# Nanobody design against a PucR helix-turn-helix domain

The target is a PucR C-terminal helix-turn-helix domain-containing protein from Actinomycetes.

Target sequence: MSGIARSLARGPELLATLERYYAHDMHRRNTAAALNIHPRTLDYRLQRVRQLTDVDPGSARGVRILSAVVARASSGAWTT

Starting nanobody, numbered sequentially along the chain: EVQLVESGGGLVQAGGSLRLSCVASGITLSSSTMAWYRQPPGNERDWVATIFYELTGDADSVKGRFTVSRDNAKNTLYLQMNSLEPEDTATYYCWDAFLRIWGQGTLVTVSS

Predicted starting complex, target first:
Amino acid sequence: MSGIARSLARGPELLATLERYYAHDMHRRNTAAALNIHPRTLDYRLQRVRQLTDVDPGSARGVRILSAVVARASSGAWTT
Amino acid sequence: EVQLVESGGGLVQAGGSLRLSCVASGITLSSSTMAWYRQPPGNERDWVATIFYELTGDADSVKGRFTVSRDNAKNTLYLQMNSLEPEDTATYYCWDAFLRIWGQGTLVTVSS
């Protein structure tokens, strides 16, 4: 389990946010609606993810790294 | 009507254990992200532990003493609290990523 996943556990709303963000193809309003939050709250949470992980969830690198974290957690399996 | 109901609190001696439960009515608990928070008397609500699918994490203040788990068949989130200390005295709340409500909480009092 990566150190990124452990860092995000301290903000459980951030893990839920990332899961929905990538499930909704990074669509701001659709993601916020799925989380029952205002889109500005989504923006804040995505910035908090960047602050905690040093990875921008909206970037190509962020998609590769953070979506993998979410996928591994959701599958119940950990791969290297 | 959707409610989160925490239970299992009570008075316990230092070093003791308690198991808290959180049951949702009217909705299935989130399968992805749930957490426990606590509010010590006169203080702000603090994060205690998170479960995200099979991933778990806990706050440094409870490091290794508390275990979060859930039973999806019973729609129940648990917090197993071991080696309790007086500083763990607080009202404990469960949290779900998609609900915008807090329950009444369950009071845990740890006497020395």

All structures are computed, and every effect comes from comparing predicted interfaces rather than from measurement.

## Candidate 1

Changing the binder's Glu54 to Asn, Leu55 to Ala, Ala97 to Asn and Phe98 to Arg is predicted to be severely damaging, leaving no reliable pose. In the starting design, Leu55 in CDR2 rests against target Ala5 and Trp78, and Phe98 in CDR3 against target Arg20 and Leu35. Stripping hydrophobic surface from both loops is a plausible cause.

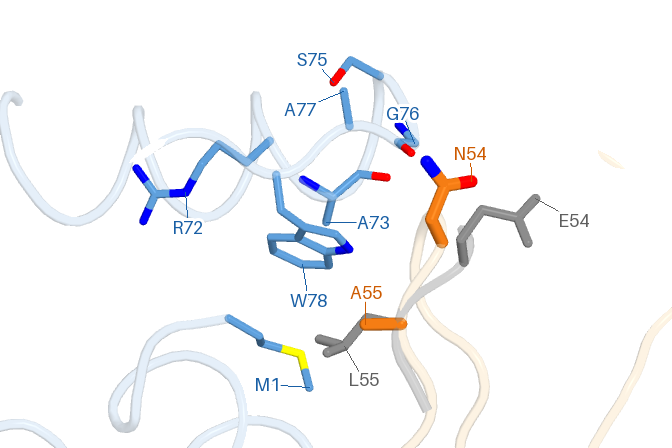
Leu55 to Ala and Glu54 to Asn, overlaid on the incumbent's pose near target Gly76 and Trp78, with old side chains gray, new ones orange and target residues blue. Throughout, dashed lines are the polar contacts of just the one model drawn; the text follows the consensus of the predictions, so the two can differ.

## Candidate 2

Phe52 to Tyr, Leu55 to Glu, Phe98 to Gly and Arg100 to Ser are together predicted to impair binding greatly, and no trustworthy complex emerges. Phe52 in CDR2 lies against target Leu15, Glu19, Val70 and Ala73. A hydroxyl there and a charge at 55 may suit such largely nonpolar surroundings poorly, though neither is tested alone.

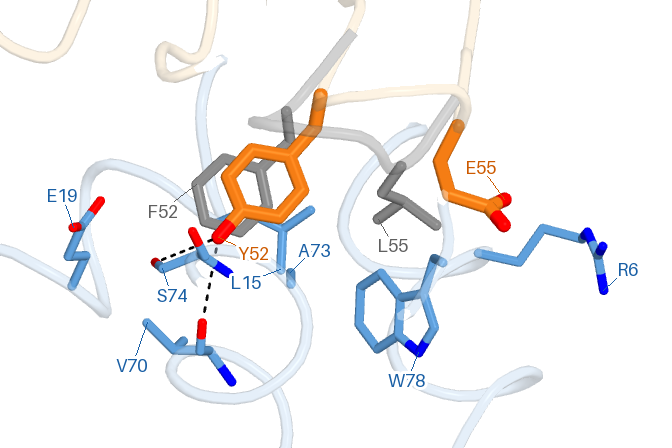
Phe52 to Tyr and Leu55 to Glu, near target Leu15, Val70 and Trp78.

## Candidate 3

Arg100 to Lys, in CDR3, is predicted to be tolerated. Lysine keeps the positive charge and the contact with target Asn36, and adds a hydrogen bond to that residue's backbone. The bond brings no clear gain, so the starting design remains the incumbent.

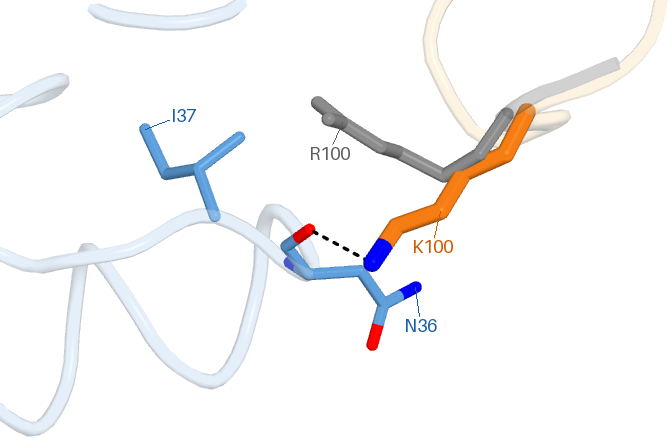
Arg100 to Lys, beside target Asn36 and Ile37.

## Candidate 4

Combining Ser32 to Thr, Glu54 to Tyr, Phe98 to His and Arg100 to Tyr leaves predicted binding about level. Where Glu54 meets only target Gly76, tyrosine spreads over Ser74 to Gly76 and makes a main-chain hydrogen bond with target Ala73. Meanwhile His98 and Tyr100 only graze the target. Gains in CDR2 may offset losses in CDR3, and the incumbent stays.

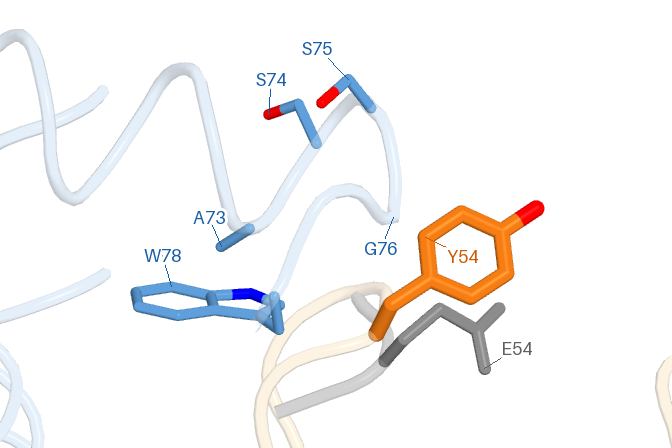
Glu54 to Tyr, with target Ala73, Ser74, Ser75 and Gly76.

## Candidate 5

Thr50 to Leu is predicted to be highly damaging on its own. This CDR2 threonine sits against target Ala9 and Pro12 and hydrogen-bonds to the Ala9 backbone. With leucine the model cannot place the binder confidently, perhaps because there is no room for a larger, purely nonpolar side chain so close to the target's main chain.

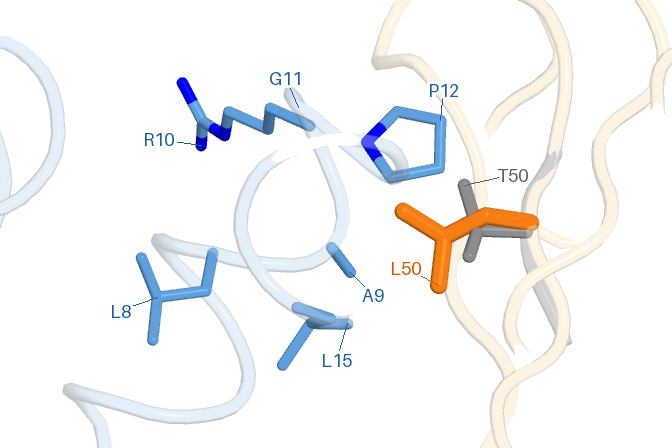
Thr50 to Leu, overlaid on the incumbent's pose near target Ala9, Gly11 and Pro12.

## Candidate 6

With Glu54 to Gln, Leu55 to Gly, Gly57 to Lys and Phe98 to Met, the outcome is predicted to be very damaging, and the pose becomes uncertain. Glycine gives up Leu55's packing on target Ala5 and Trp78, while lysine adds bulk where Gly57 skims target Ala9. Either could matter, as could losing the ring at 98.

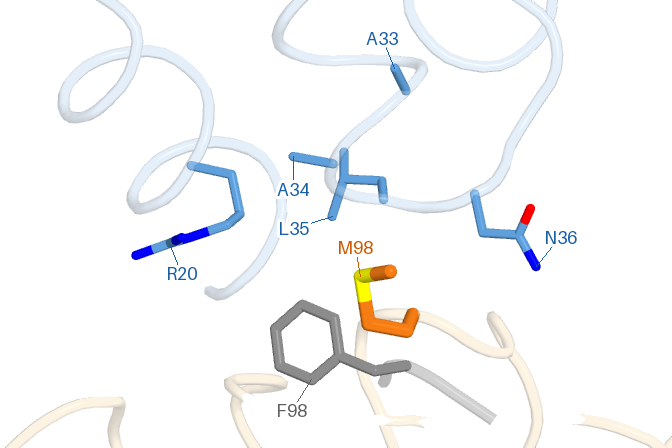
Phe98 to Met, near target Arg20 and Leu35.

## Candidate 7

Tyr53 to His, Glu54 to Met, Phe98 to Leu and Arg100 to Lys are predicted to be tolerated as a set, without displacing the incumbent. His53 keeps the hydrogen bond to target Glu19 and adds one to Ser74, and the Met54 backbone bonds to target Ala73. Leu98 holds target Arg20 but loses Leu35, and Lys100 shifts to target Ile37. Evidently Phe98 can be replaced.

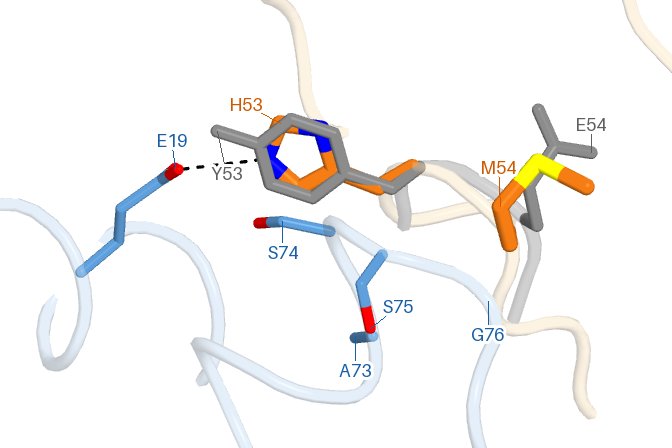
Tyr53 to His and Glu54 to Met, with target Glu19, Ala73 and Ser74.

## Candidate 8

Ala97 to Glu is predicted to improve binding, and this candidate becomes the incumbent. The CDR3 alanine only brushes target Ala16 and Leu35, whereas glutamate lies along target Pro12 and Glu13 and forms a salt bridge with Arg45. That pairing probably drives the gain. The binder's Trp47 and Thr50 also settle against target Gly11, and Thr50 loses its hydrogen bond to Ala9, so that bond appears dispensable.

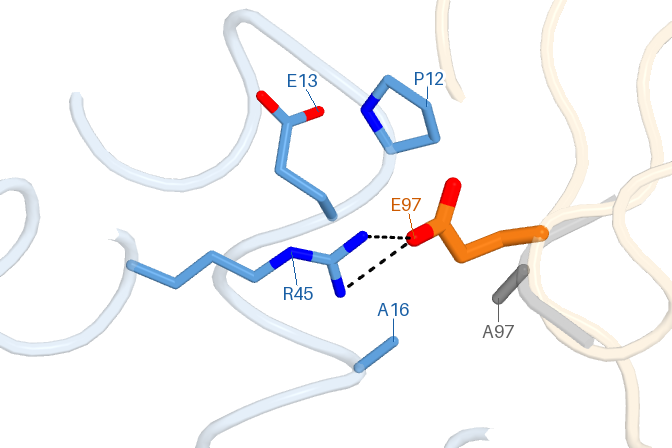
Ala97 to Glu, with target Pro12, Glu13 and Arg45.

## Candidate 9

Changing Thr33 to Tyr, Phe52 to Tyr, Leu55 to Ile and Asp58 to Phe is predicted to impair binding severely, with no dependable pose. Thr33 in CDR1 fits against target Pro12 and Ala16, where a ring may be too large. Isoleucine's branching could also disturb Leu55's fit against target Ala9, Leu15, Ala73 and Trp78. The effects cannot be separated.

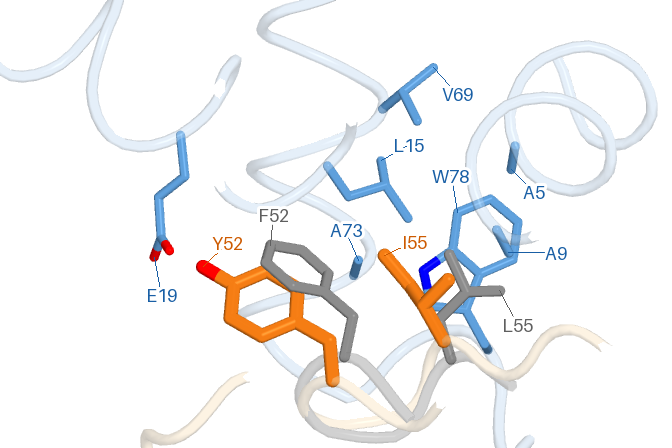
Phe52 to Tyr and Leu55 to Ile, overlaid on the incumbent's pose near target Leu15, Ala73 and Trp78.

## Candidate 10

The pair Thr50 to Ile and Tyr53 to Arg is predicted to be strongly damaging and yields no convincing complex. Arginine might in principle pair with target Glu19, Tyr53's hydrogen-bond partner. Isoleucine, however, enlarges the residue pressed against target Gly11 and Pro12, and the earlier leucine result makes position 50 the likelier culprit.

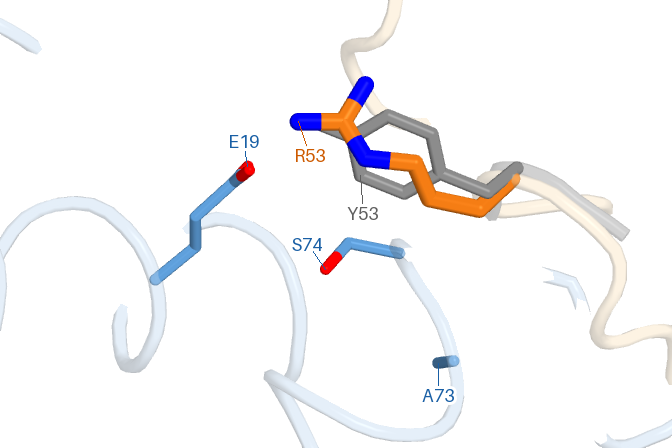
Tyr53 to Arg, overlaid on the incumbent's pose near target Glu19, Ala73 and Ser74.

## Candidate 11

Two CDR1 changes, Ser30 to Arg and Thr33 to Val, are predicted to be advantageous, and both carry forward. Valine keeps threonine's shape and its contacts with target Pro12 and Ala16, swapping a hydroxyl for a methyl that should suit those nonpolar neighbors. Arg30 makes only glancing contact with target Ala77, though its contribution cannot be excluded. Nearby, the binder's Phe98 gains target Glu19 as Tyr53 lets go of it.

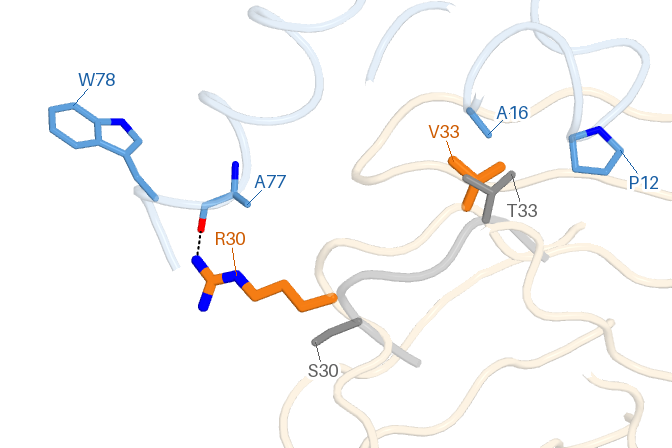
Thr33 to Val and Ser30 to Arg, with target Pro12, Ala16 and Ala77.

## Candidate 12

Tyr53 to Gly is predicted to be neutral, so the incumbent stands. The ring's packing on target Ala73 and Ser74 largely disappears, but neighboring Phe52 picks up target Leu15 and Ser74, which may compensate.

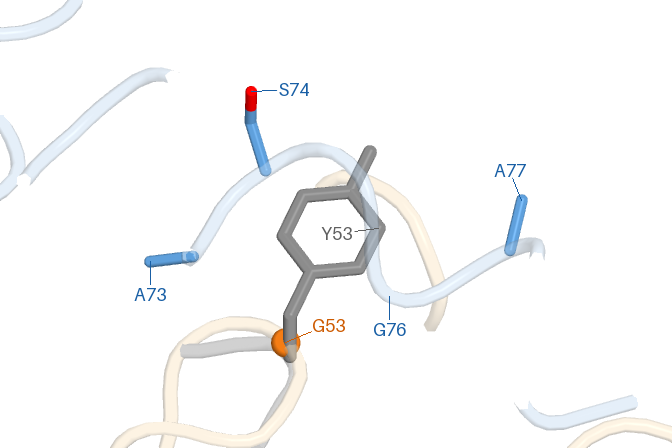
Tyr53 to Gly, beside target Ala73 and Ser74.

## Candidate 13

Arg30 to Phe, Val33 to Tyr, Glu97 to Arg and Phe98 to Met are jointly predicted to impair binding sharply, and the model finds no settled pose. Arg97 puts a positive charge where glutamate pairs with target Arg45, and Tyr33 again brings a ring to target Pro12 and Ala16. Repulsion and crowding are both plausible.

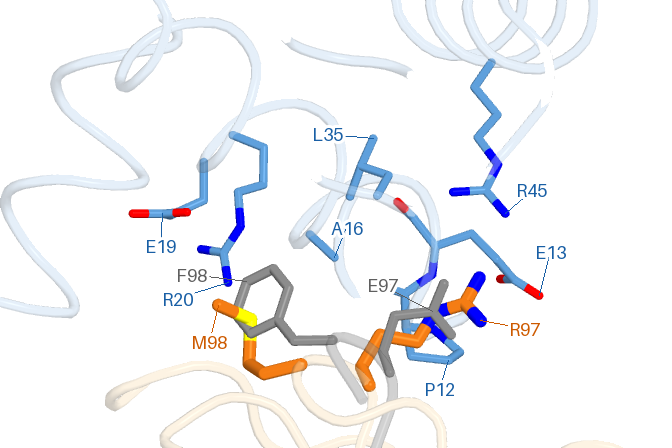
Phe98 to Met and Glu97 to Arg, overlaid on the incumbent's pose near target Arg20, Leu35 and Arg45.

## Candidate 14

Leu29 to Val, Tyr53 to Gly, Glu54 to Ser and Leu99 to Thr are predicted to improve binding, and all four pass into the new incumbent. Glu54 only skims the target, whereas Ser54 rests on target Gly76 and makes a main-chain hydrogen bond with Ala73. Phe52 gains target Leu15 and Ser74, Thr99 grazes target Asn36, and Val29 makes no lasting contact. Small residues may let CDR2 seat better, but Gly53 alone is neutral and the same bond appears in candidates 4 and 7 without benefit, so the cause remains unclear.

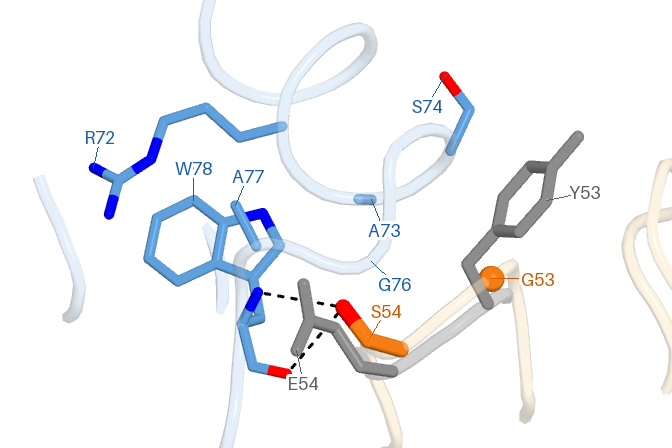
Glu54 to Ser and Tyr53 to Gly, with target Ala73, Ser74 and Gly76.

## Candidate 15

Val33 to Tyr with Arg100 to Ile is predicted to be severely damaging, leaving the binder without a credible placement. Isoleucine cannot replace the side-chain hydrogen bonding of arginine, which here bonds to the backbone of target Asn36. Still, position 100 accepts lysine and tyrosine in earlier candidates, while every candidate carrying Tyr33 fares badly, which points toward crowding at target Pro12 and Ala16.

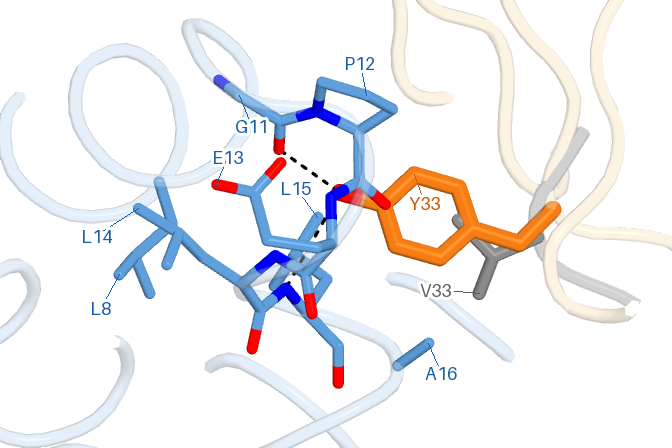
Val33 to Tyr, near target Pro12, Leu15 and Ala16.

## Candidate 16

Glu97 to Lys, by itself, is predicted to impair binding drastically, with no reliable pose. Glutamate sits near the like-charged target Glu13, so lysine might seem a reasonable match. But the change removes the salt bridge and sets a positive charge beside target Arg45, which apparently matters more.

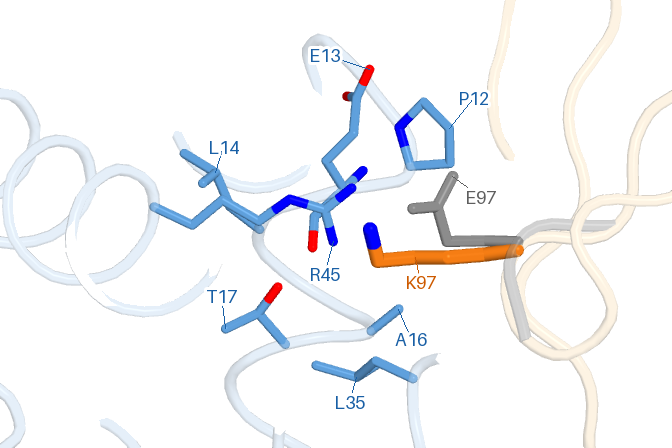
Glu97 to Lys, overlaid on the incumbent's pose near target Glu13 and Arg45.

## What the target wants from a binder

The best design is candidate 14, which also carries the changes from candidates 8 and 11. It is predicted to bind far better than the start, with a confidently modelled interface.

Final sequence: EVQLVESGGGLVQAGGSLRLSCVASGITVRSSVMAWYRQPPGNERDWVATIFGSLTGDADSVKGRFTVSRDNAKNTLYLQMNSLEPEDTATYYCWDEFTRIWGQGTLVTVSS

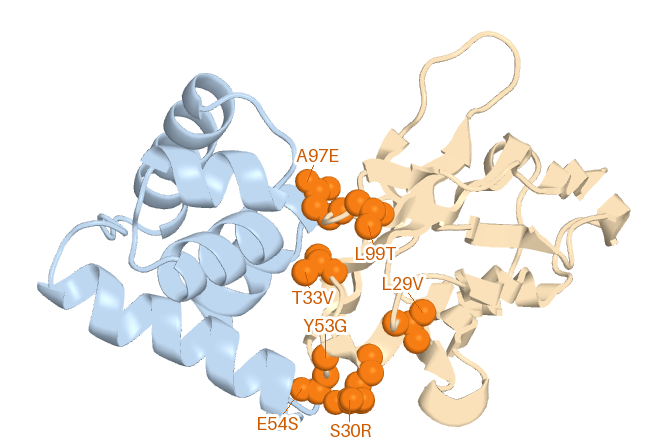
The whole final complex, with the target pale blue, the binder pale orange and side chains that differ from the start as orange spheres.

The predictions favor a snug fit around target Pro12, made by the binder's Val33, Ala35, Tyr37, Thr50 and Trp95, with Trp47 alongside. Positions 33 and 50 appear to need compact side chains. Position 97 favors glutamate to pair with target Arg45, and the framework's Asp60 adds a salt bridge to target Arg10.

In CDR2, the predictions favor keeping Phe52 and Leu55 against the nonpolar patch around target Leu15 and Ala73, although neither is ever changed alone. Positions 53 and 54 are permissive, with glycine and serine in the best design. In CDR3, Phe98 covers target Arg20 and Leu35 and Arg100 reaches Asn36, but both accept some substitutions.

The changes to avoid, on these predictions, are a larger hydrophobic residue at 50, a positive charge at 97 and, less certainly, tyrosine at 33 or 52 and any replacement of Leu55.